# Fitting a minibinder to acyl-CoA-binding domain-containing protein 6

The chosen site on acyl-CoA-binding domain-containing protein 6 poses a problem of mixed chemistry. Leucines and tyrosines offer a nonpolar surface, but asparagines, glutamates and lysines lie close by, so a binder must cover the greasy parts while accommodating polar groups and both signs of charge.

Target sequence: MGLKEEFEEHAEKVNTLTELPSNEDLLILYGLYKQAKFGPVDTSRPGMFSMKERAKWDAWKAVEGKSSEEAMNDYITKVKQLLEVAASKAST

Starting minibinder, 63 residues: QPESEKERLERNIRELLIKIREAEKNGDDSEAVAAAEFLADLFLDLLERKYGEEAAEEVLAEF

The two are predicted to dock like this:
């Protein structure tokens, strides 16, 4: 299975979780997702009146130095960690 | 009857869209809303890819 295919399948895997990822983890995933698909953020930081848009921008900005391939790998790794934690809870 | 993969996906999308709509109504502009918007977009894209554009349109039409 190729890297891009594995990256694309992660929505299916997240959908299987009984409890969705935390807001913090979702924003980390968001930044990696945007970097992987679109490259570095190319807009100015949103104004203070839009805190949700600032949060999204900050998450994307934080990973701007990563290549597309690196961002895909980090995204996949993060999702696998979330799935592993969920599986560990089910087994206890 | 166990919930199908499609039904689970649709349920997750509806819950996220309800959360987003209520946040908009209440002026909630937090990181939690940003996270919900990302996940809703991700799941809507998945629904469209696996079950067709009509499936995604039907869920969105409820809102």
């Amino acid at each position: 299975m190729g890297l891009k295919e594995e990256f694309e399948e992660h929505a299916e895997k997240v959908n299987t979780l009984t409890e969705l990822p935390s807001n913090e983890d979702l924003l980390i995933l968001y930044g990696l997702y945007k970097q992987a698909k679109f490259g570095p953020v190319d807009t100015s930081r949103p104004g203070m009146f839009s805190m949700k848009e600032r949060a999204k921008w900050d998450a994307w900005k934080a990973v701007e130095g990563k290549s597309s391939e690196e961002a895909m790998n980090d995204y996949i790794t993060k999702v696998k960690q979330l799935l592993e934690v969920a599986a560990s809870k089910a087994s206890t | 009857q166990p919930e199908s993969e499609k039904e689970r996906l649709e349920r997750n999308i509806r819950e996220l869209l309800i959360k987003i709509r209520e946040a908009e109504k209440n002026g909630d502009d937090s990181e939690a809303v940003a996270a919900a918007e990302f996940l809703a977009d991700l799941f809507l894209d998945l629904l469209e890819r696996k079950y067709g554009e009509e499936a995604a349109e039907e869920v969105l039409a409820e809102f």

All structures here are models, and the binding changes estimated from them have not been tested by experiment. Each design adds a mutation to the best design so far, the incumbent, and is compared with it.

## The N15 patch and the face of helix 2

The first design, L9N, leaves predicted affinity about the same. In the binder's helix 1, L9 rests against target N15, and asparagine keeps that contact while adding a hydrogen bond. Meanwhile, binder F43 and L46 lose some packing. A new hydrogen bond need not bring a net gain, and the starting design remains the incumbent.

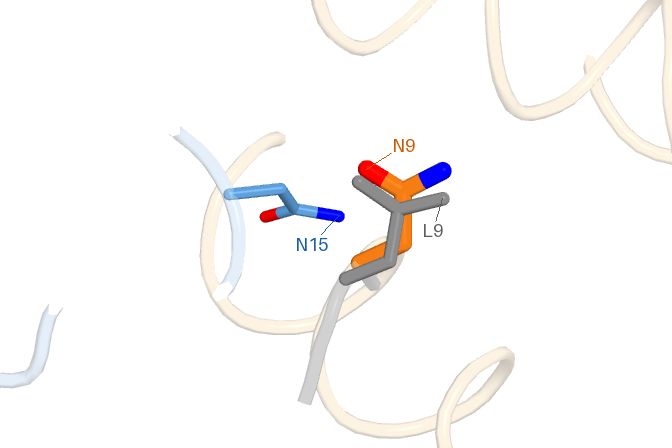
L9N beside target N15, with the old side chain in gray, the new one in orange and target residues in blue. The close-ups each come from a single predicted structure, whose polar contacts are dashed; the text counts only contacts that most of the models share.

With F38L, predicted affinity decreases sharply. F38, in the binder's helix 2, lies against target L29, Y30 and Y33. Leucine is also hydrophobic, but its smaller, branched side chain probably cannot match a flat ring against these tyrosines. The mutant cannot be placed on the target with confidence, and F38 stays.

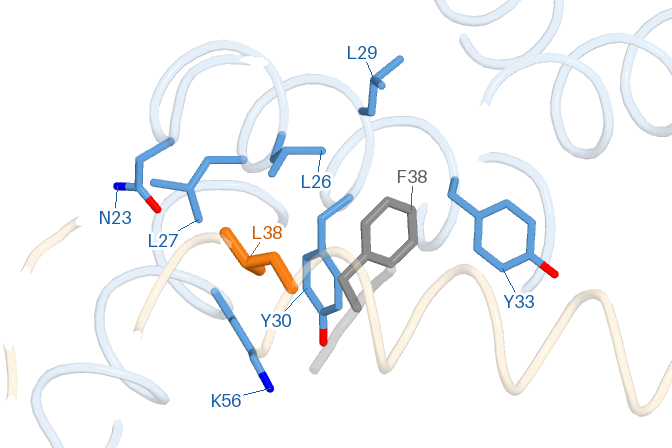
F38L with target L26, L29, Y30 and Y33.

A34I also causes a large decrease in predicted affinity. One helical turn from binder F38, the alanine's methyl group sits against target K52 and K56. With isoleucine, no reliable bound arrangement emerges. The likely problem is lack of room for a branched side chain, so alanine is kept.

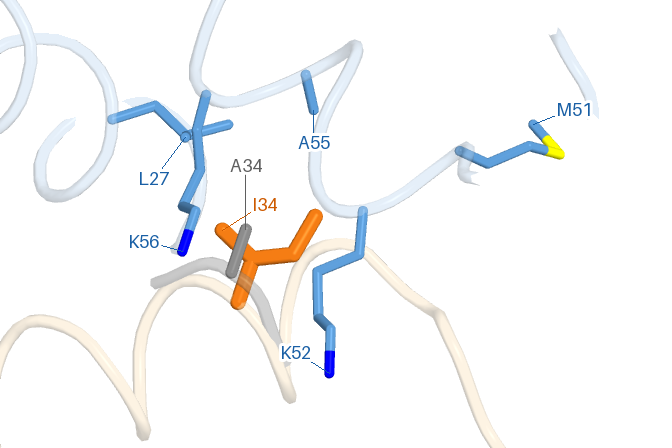
A34I with target K52, A55 and K56.

Predicted affinity is essentially unchanged by F43S. The phenylalanine in helix 2 covers target V14, N15 and L20, whereas serine only hydrogen-bonds to N15. Binder N12 loses its own bond to N15, but binder R49 gains a salt bridge to target E12. These exchanges may offset the missing ring. With no advantage, the mutation is set aside.

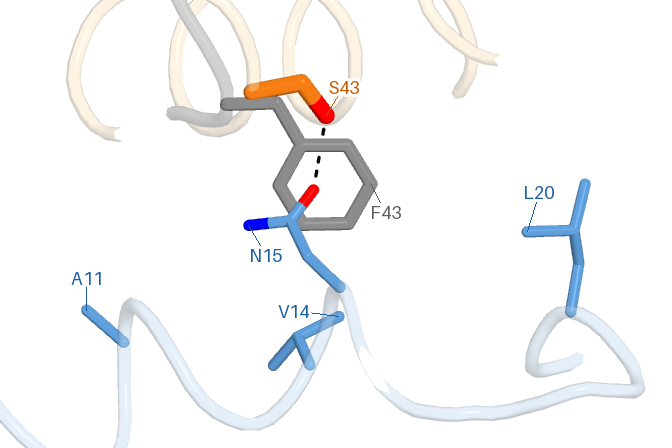
F43S with target V14, N15 and L20.

For L39K, predicted affinity decreases steeply. Binder L39 nestles against target L20 and L26 from helix 2. Lysine would bring a charge into this oily patch, where giving up its surrounding water is probably costly. The modelled binding position becomes uncertain, and the incumbent holds.

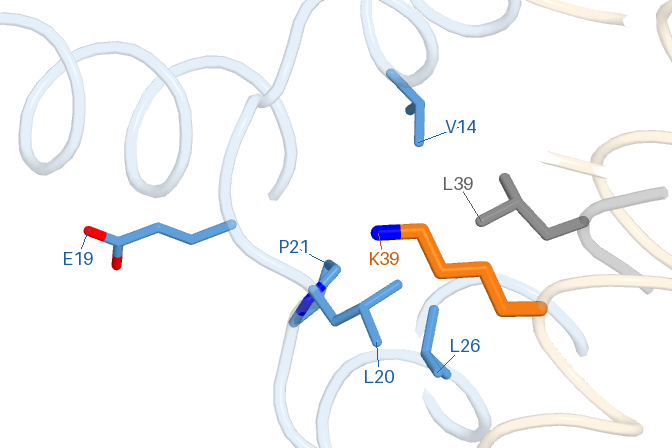
L39K with target V14, L20 and L26.

## Helix 1 and the lysine rim

E5F increases predicted affinity. Near the start of helix 1, the original glutamate lies close to target E12, another negative charge. Phenylalanine removes that pairing, packs against target N15 and T16, and comes with a backbone hydrogen bond to N15. Relieved repulsion and new packing may both help, despite some contacts lost along helix 2. This design becomes the incumbent.

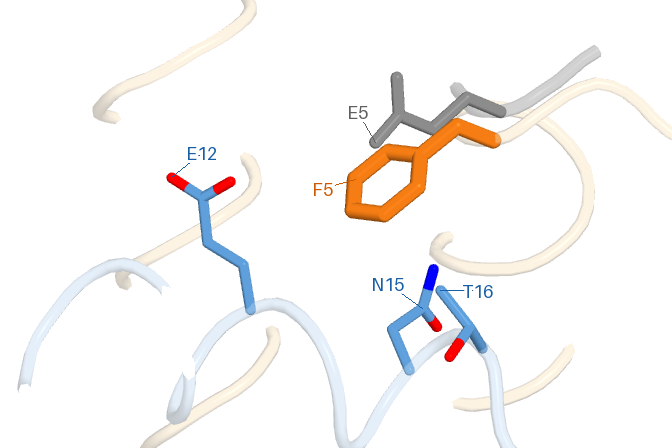
E5F with target E12, N15 and T16.

Predicted affinity decreases with E37W. Although binder E37 in helix 2 is near the like-charged target E53, it forms salt bridges with target K52 and K56. Tryptophan finds no lasting contact at all. Here the attraction to the lysines appears to outweigh the repulsion, and the glutamate stays.

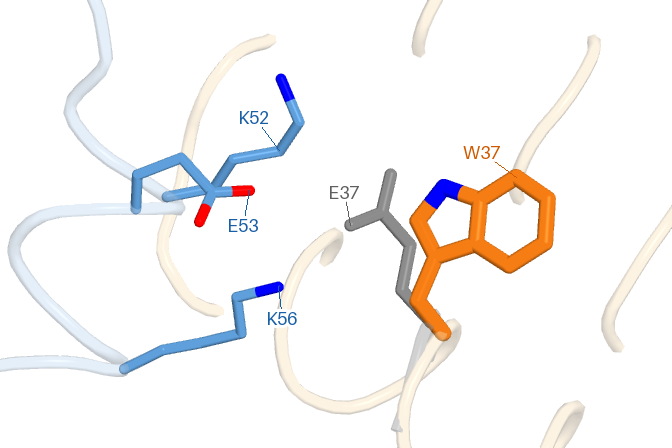
E37W with target K52, E53 and K56.

The D29M design shows a decrease in predicted affinity too. From the loop before helix 2, binder D29 touches target S50 and M51 and hydrogen-bonds to the backbone of M51 and K52. Methionine cannot replace a carboxylate as an acceptor for backbone NH groups, and it has no stable contact with the target. Aspartate, which seems to anchor the loop, is retained.

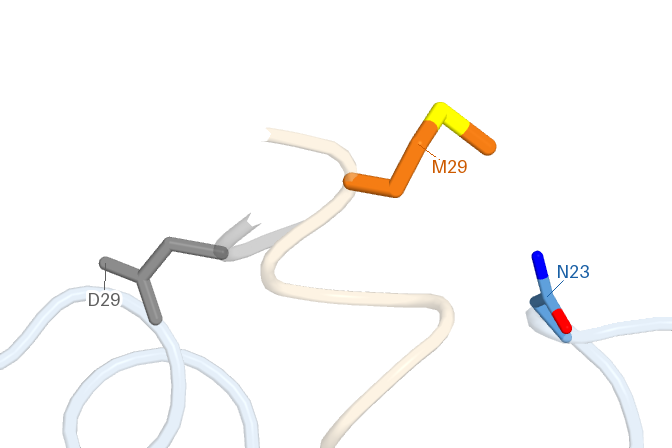
D29M near target N23, with the old binder superimposed on the new pose.

F5H decreases predicted affinity. Histidine merely grazes target N15, giving up the phenylalanine's packing on N15 and T16 and the backbone hydrogen bond. Binder R8 picks up contacts with T16, evidently without making up the difference. A smaller, more polar ring seems a poor substitute, so F5 remains.

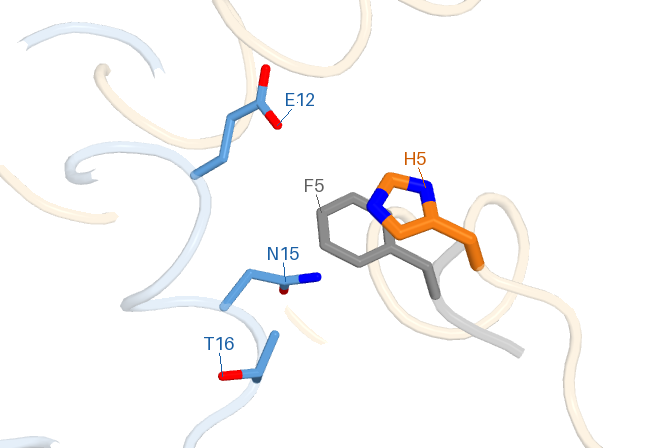
F5H with target E12, N15 and T16.

After A32V, predicted affinity decreases. Both alanine and valine at this helix 2 position only brush target N23, while binder F5 shifts its packing from target T16 to E12. The local contacts do not explain the loss, though valine's weaker preference for helices could contribute. The incumbent is unchanged.

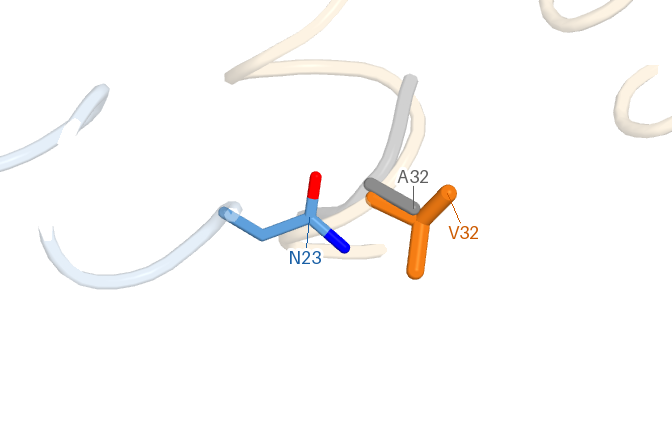
A32V beside target N23.

## The borders of the hydrophobic patch

D45E brings an increase in predicted affinity. The aspartate in helix 2 has no persistent partner on the target, but glutamate hydrogen-bonds to target Y33. Since the charge is the same, the benefit plausibly comes from the extra methylene, which puts the carboxylate within reach of the tyrosine. The new incumbent carries E5F/D45E.

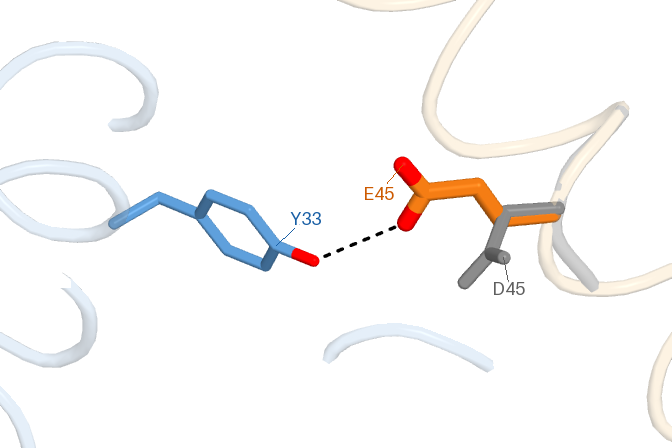
D45E beside target Y33.

With F5M, predicted affinity decreases. Methionine only skims target N15 and T16 and lacks the backbone hydrogen bond seen with phenylalanine. A new salt bridge between binder E45 and target K37 does not rescue the design. Together with the histidine result, this suggests that position 5 benefits from a broad, nonpolar ring, and F5 is kept.

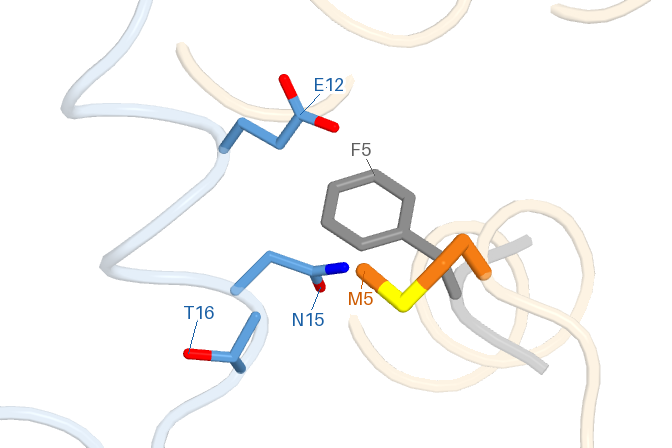
F5M with target E12, N15 and T16.

Predicted affinity decreases greatly for L46F. In helix 2, leucine contacts target E12, and phenylalanine reaches A11 as well. However, binder F5 loses its hydrogen bond to target N15 and its packing on T16, and binder F43 leaves target L20. The bulky ring may gain local contact by displacing other parts of the interface. The mutation is dropped.

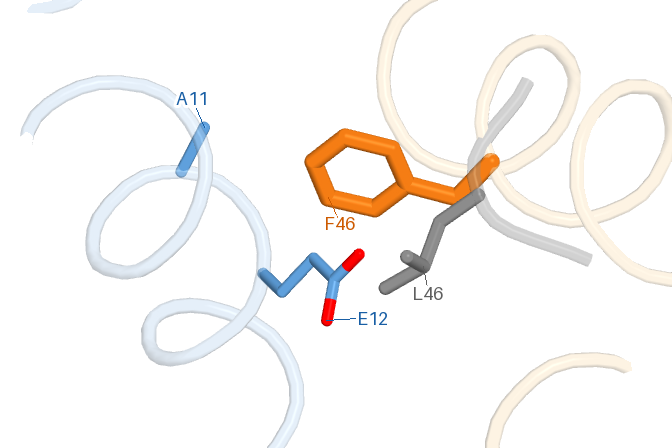
L46F with target A11 and E12.

A32H likewise decreases predicted affinity. Like alanine, histidine hardly meets target N23, and nearby binder D29 loses a hydrogen bond to the target K52 backbone. Neither larger residue tried here gains a useful contact, and both are poorer helix formers than alanine, a possible shared cause. A32 stays.

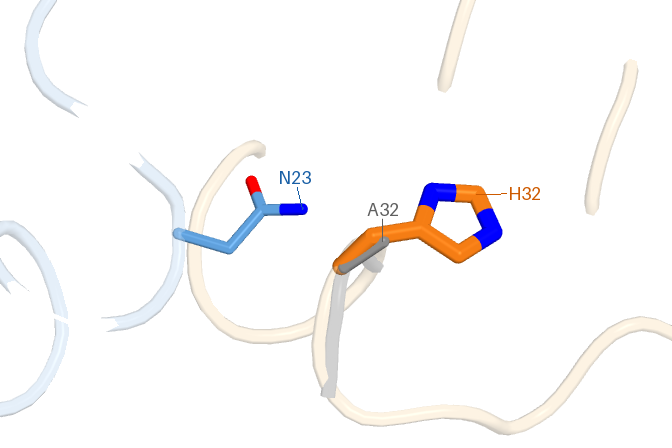
A32H beside target N23.

The S30H mutation leads to a decrease in predicted affinity. The binder's loop serine makes only glancing contact with target K52, whereas histidine packs on both M51 and K52. Next door, though, binder D29 loses its packing on S50 and M51 and its hydrogen bond to the M51 backbone. Histidine appears to crowd out a more valuable interaction, so serine remains.

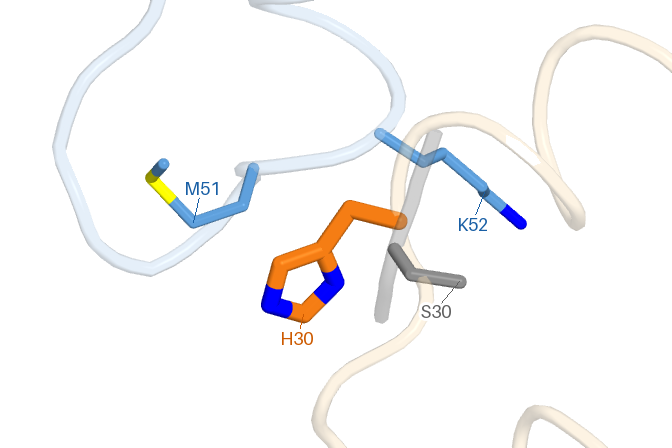
S30H with target M51 and K52.

## The target helix from A11 to T16

F43R produces a large decrease in predicted affinity. Arginine keeps the phenylalanine's contact with target N15 but not those with V14 and L20, and binder F5 loses its hydrogen bond to N15 and its contact with T16. Because serine was tolerated on the starting design, losing the ring is unlikely to be the whole explanation. A long, charged side chain probably disturbs this largely nonpolar spot. F43 is retained.

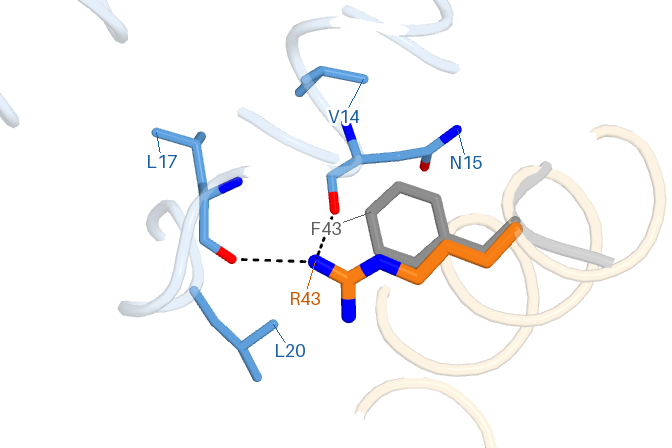
F43R with target V14, N15 and L20.

Under R8Y, predicted affinity decreases markedly. The helix 1 arginine lies against target N15, and tyrosine instead hydrogen-bonds to that residue's backbone. Some contacts appear elsewhere, but binder F5 loses its hold on both N15 and T16. The exchange seems a costly one, and the incumbent stands.

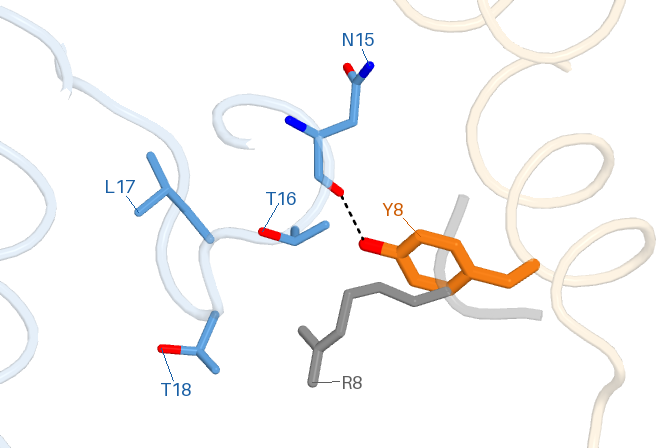
R8Y with target N15, T16, L17 and T18.

Predicted affinity increases with L46I. Isoleucine packs against target E12 just as leucine does, so the visible changes lie elsewhere. Binder F5 and K50 now also pack on E12, and binder E45 forms a salt bridge with target K37, although binder R49 loses one with target E8. Changing shape without adding bulk, as phenylalanine did, may let the helices seat better. This design takes over as the incumbent.

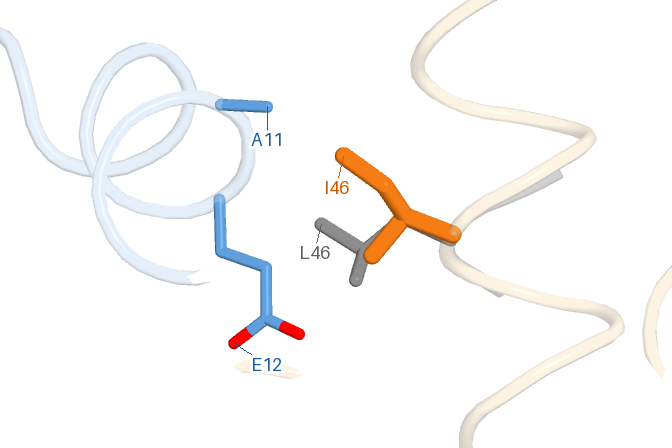
L46I with target A11 and E12.

L9Y sharply decreases predicted affinity. Tyrosine still contacts target N15, as leucine does, but binder F5, one turn away, loses its packing on E12 and N15 and its hydrogen bond. Given the earlier tolerance of the similarly sized asparagine, bulk is a likelier cause than polarity. Leucine is kept.

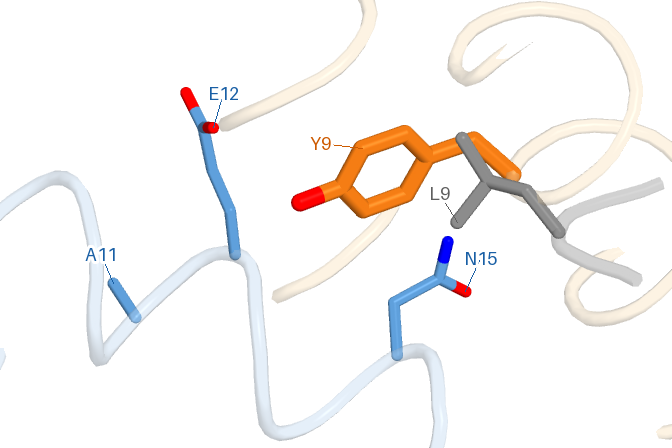
L9Y with target A11, E12 and N15.

## What the target asks of a binder

The best design is E5F/D45E/L46I. Its predicted affinity is far higher than that of the starting design, and its interface is modelled with confidence.

Final sequence: QPESFKERLERNIRELLIKIREAEKNGDDSEAVAAAEFLADLFLEILERKYGEEAAEEVLAEF

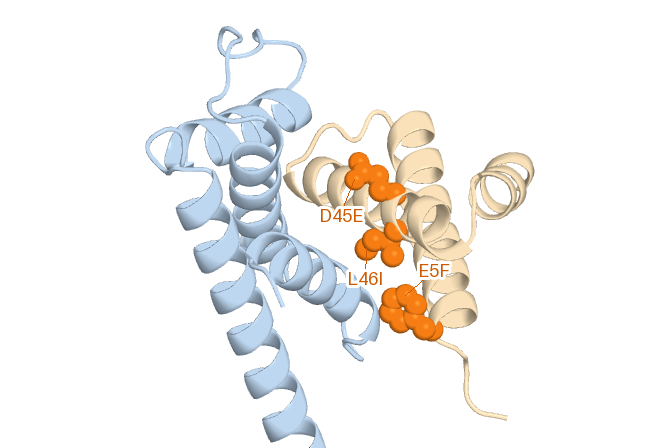
The final complex, with the target in pale blue, the binder in pale orange and the mutated side chains as orange spheres.

At the center, the predictions favor an aromatic ring at binder position 38 against target L29, Y30 and Y33, a nonpolar residue at 39 against L20 and L26, and a small one at 34 beside K52 and K56. Around this core, they favor acidic side chains that reach specific partners: binder D29 for the target backbone at M51 and K52, binder E37 for K52 and K56, and binder E45 for Y33 and K37.

Along the target's E12 to T16 surface, the models prefer phenylalanine at binder position 5 and isoleucine at 46, with R8 and L9 left against N15. They disfavor positive charge at binder positions 39 and 43, larger residues at 30, 32 and 34, and aromatic rings at 8, 9 and 46. Those rings all coincide with lost F5 contacts, so a new contact is best judged together with whatever its neighbors give up.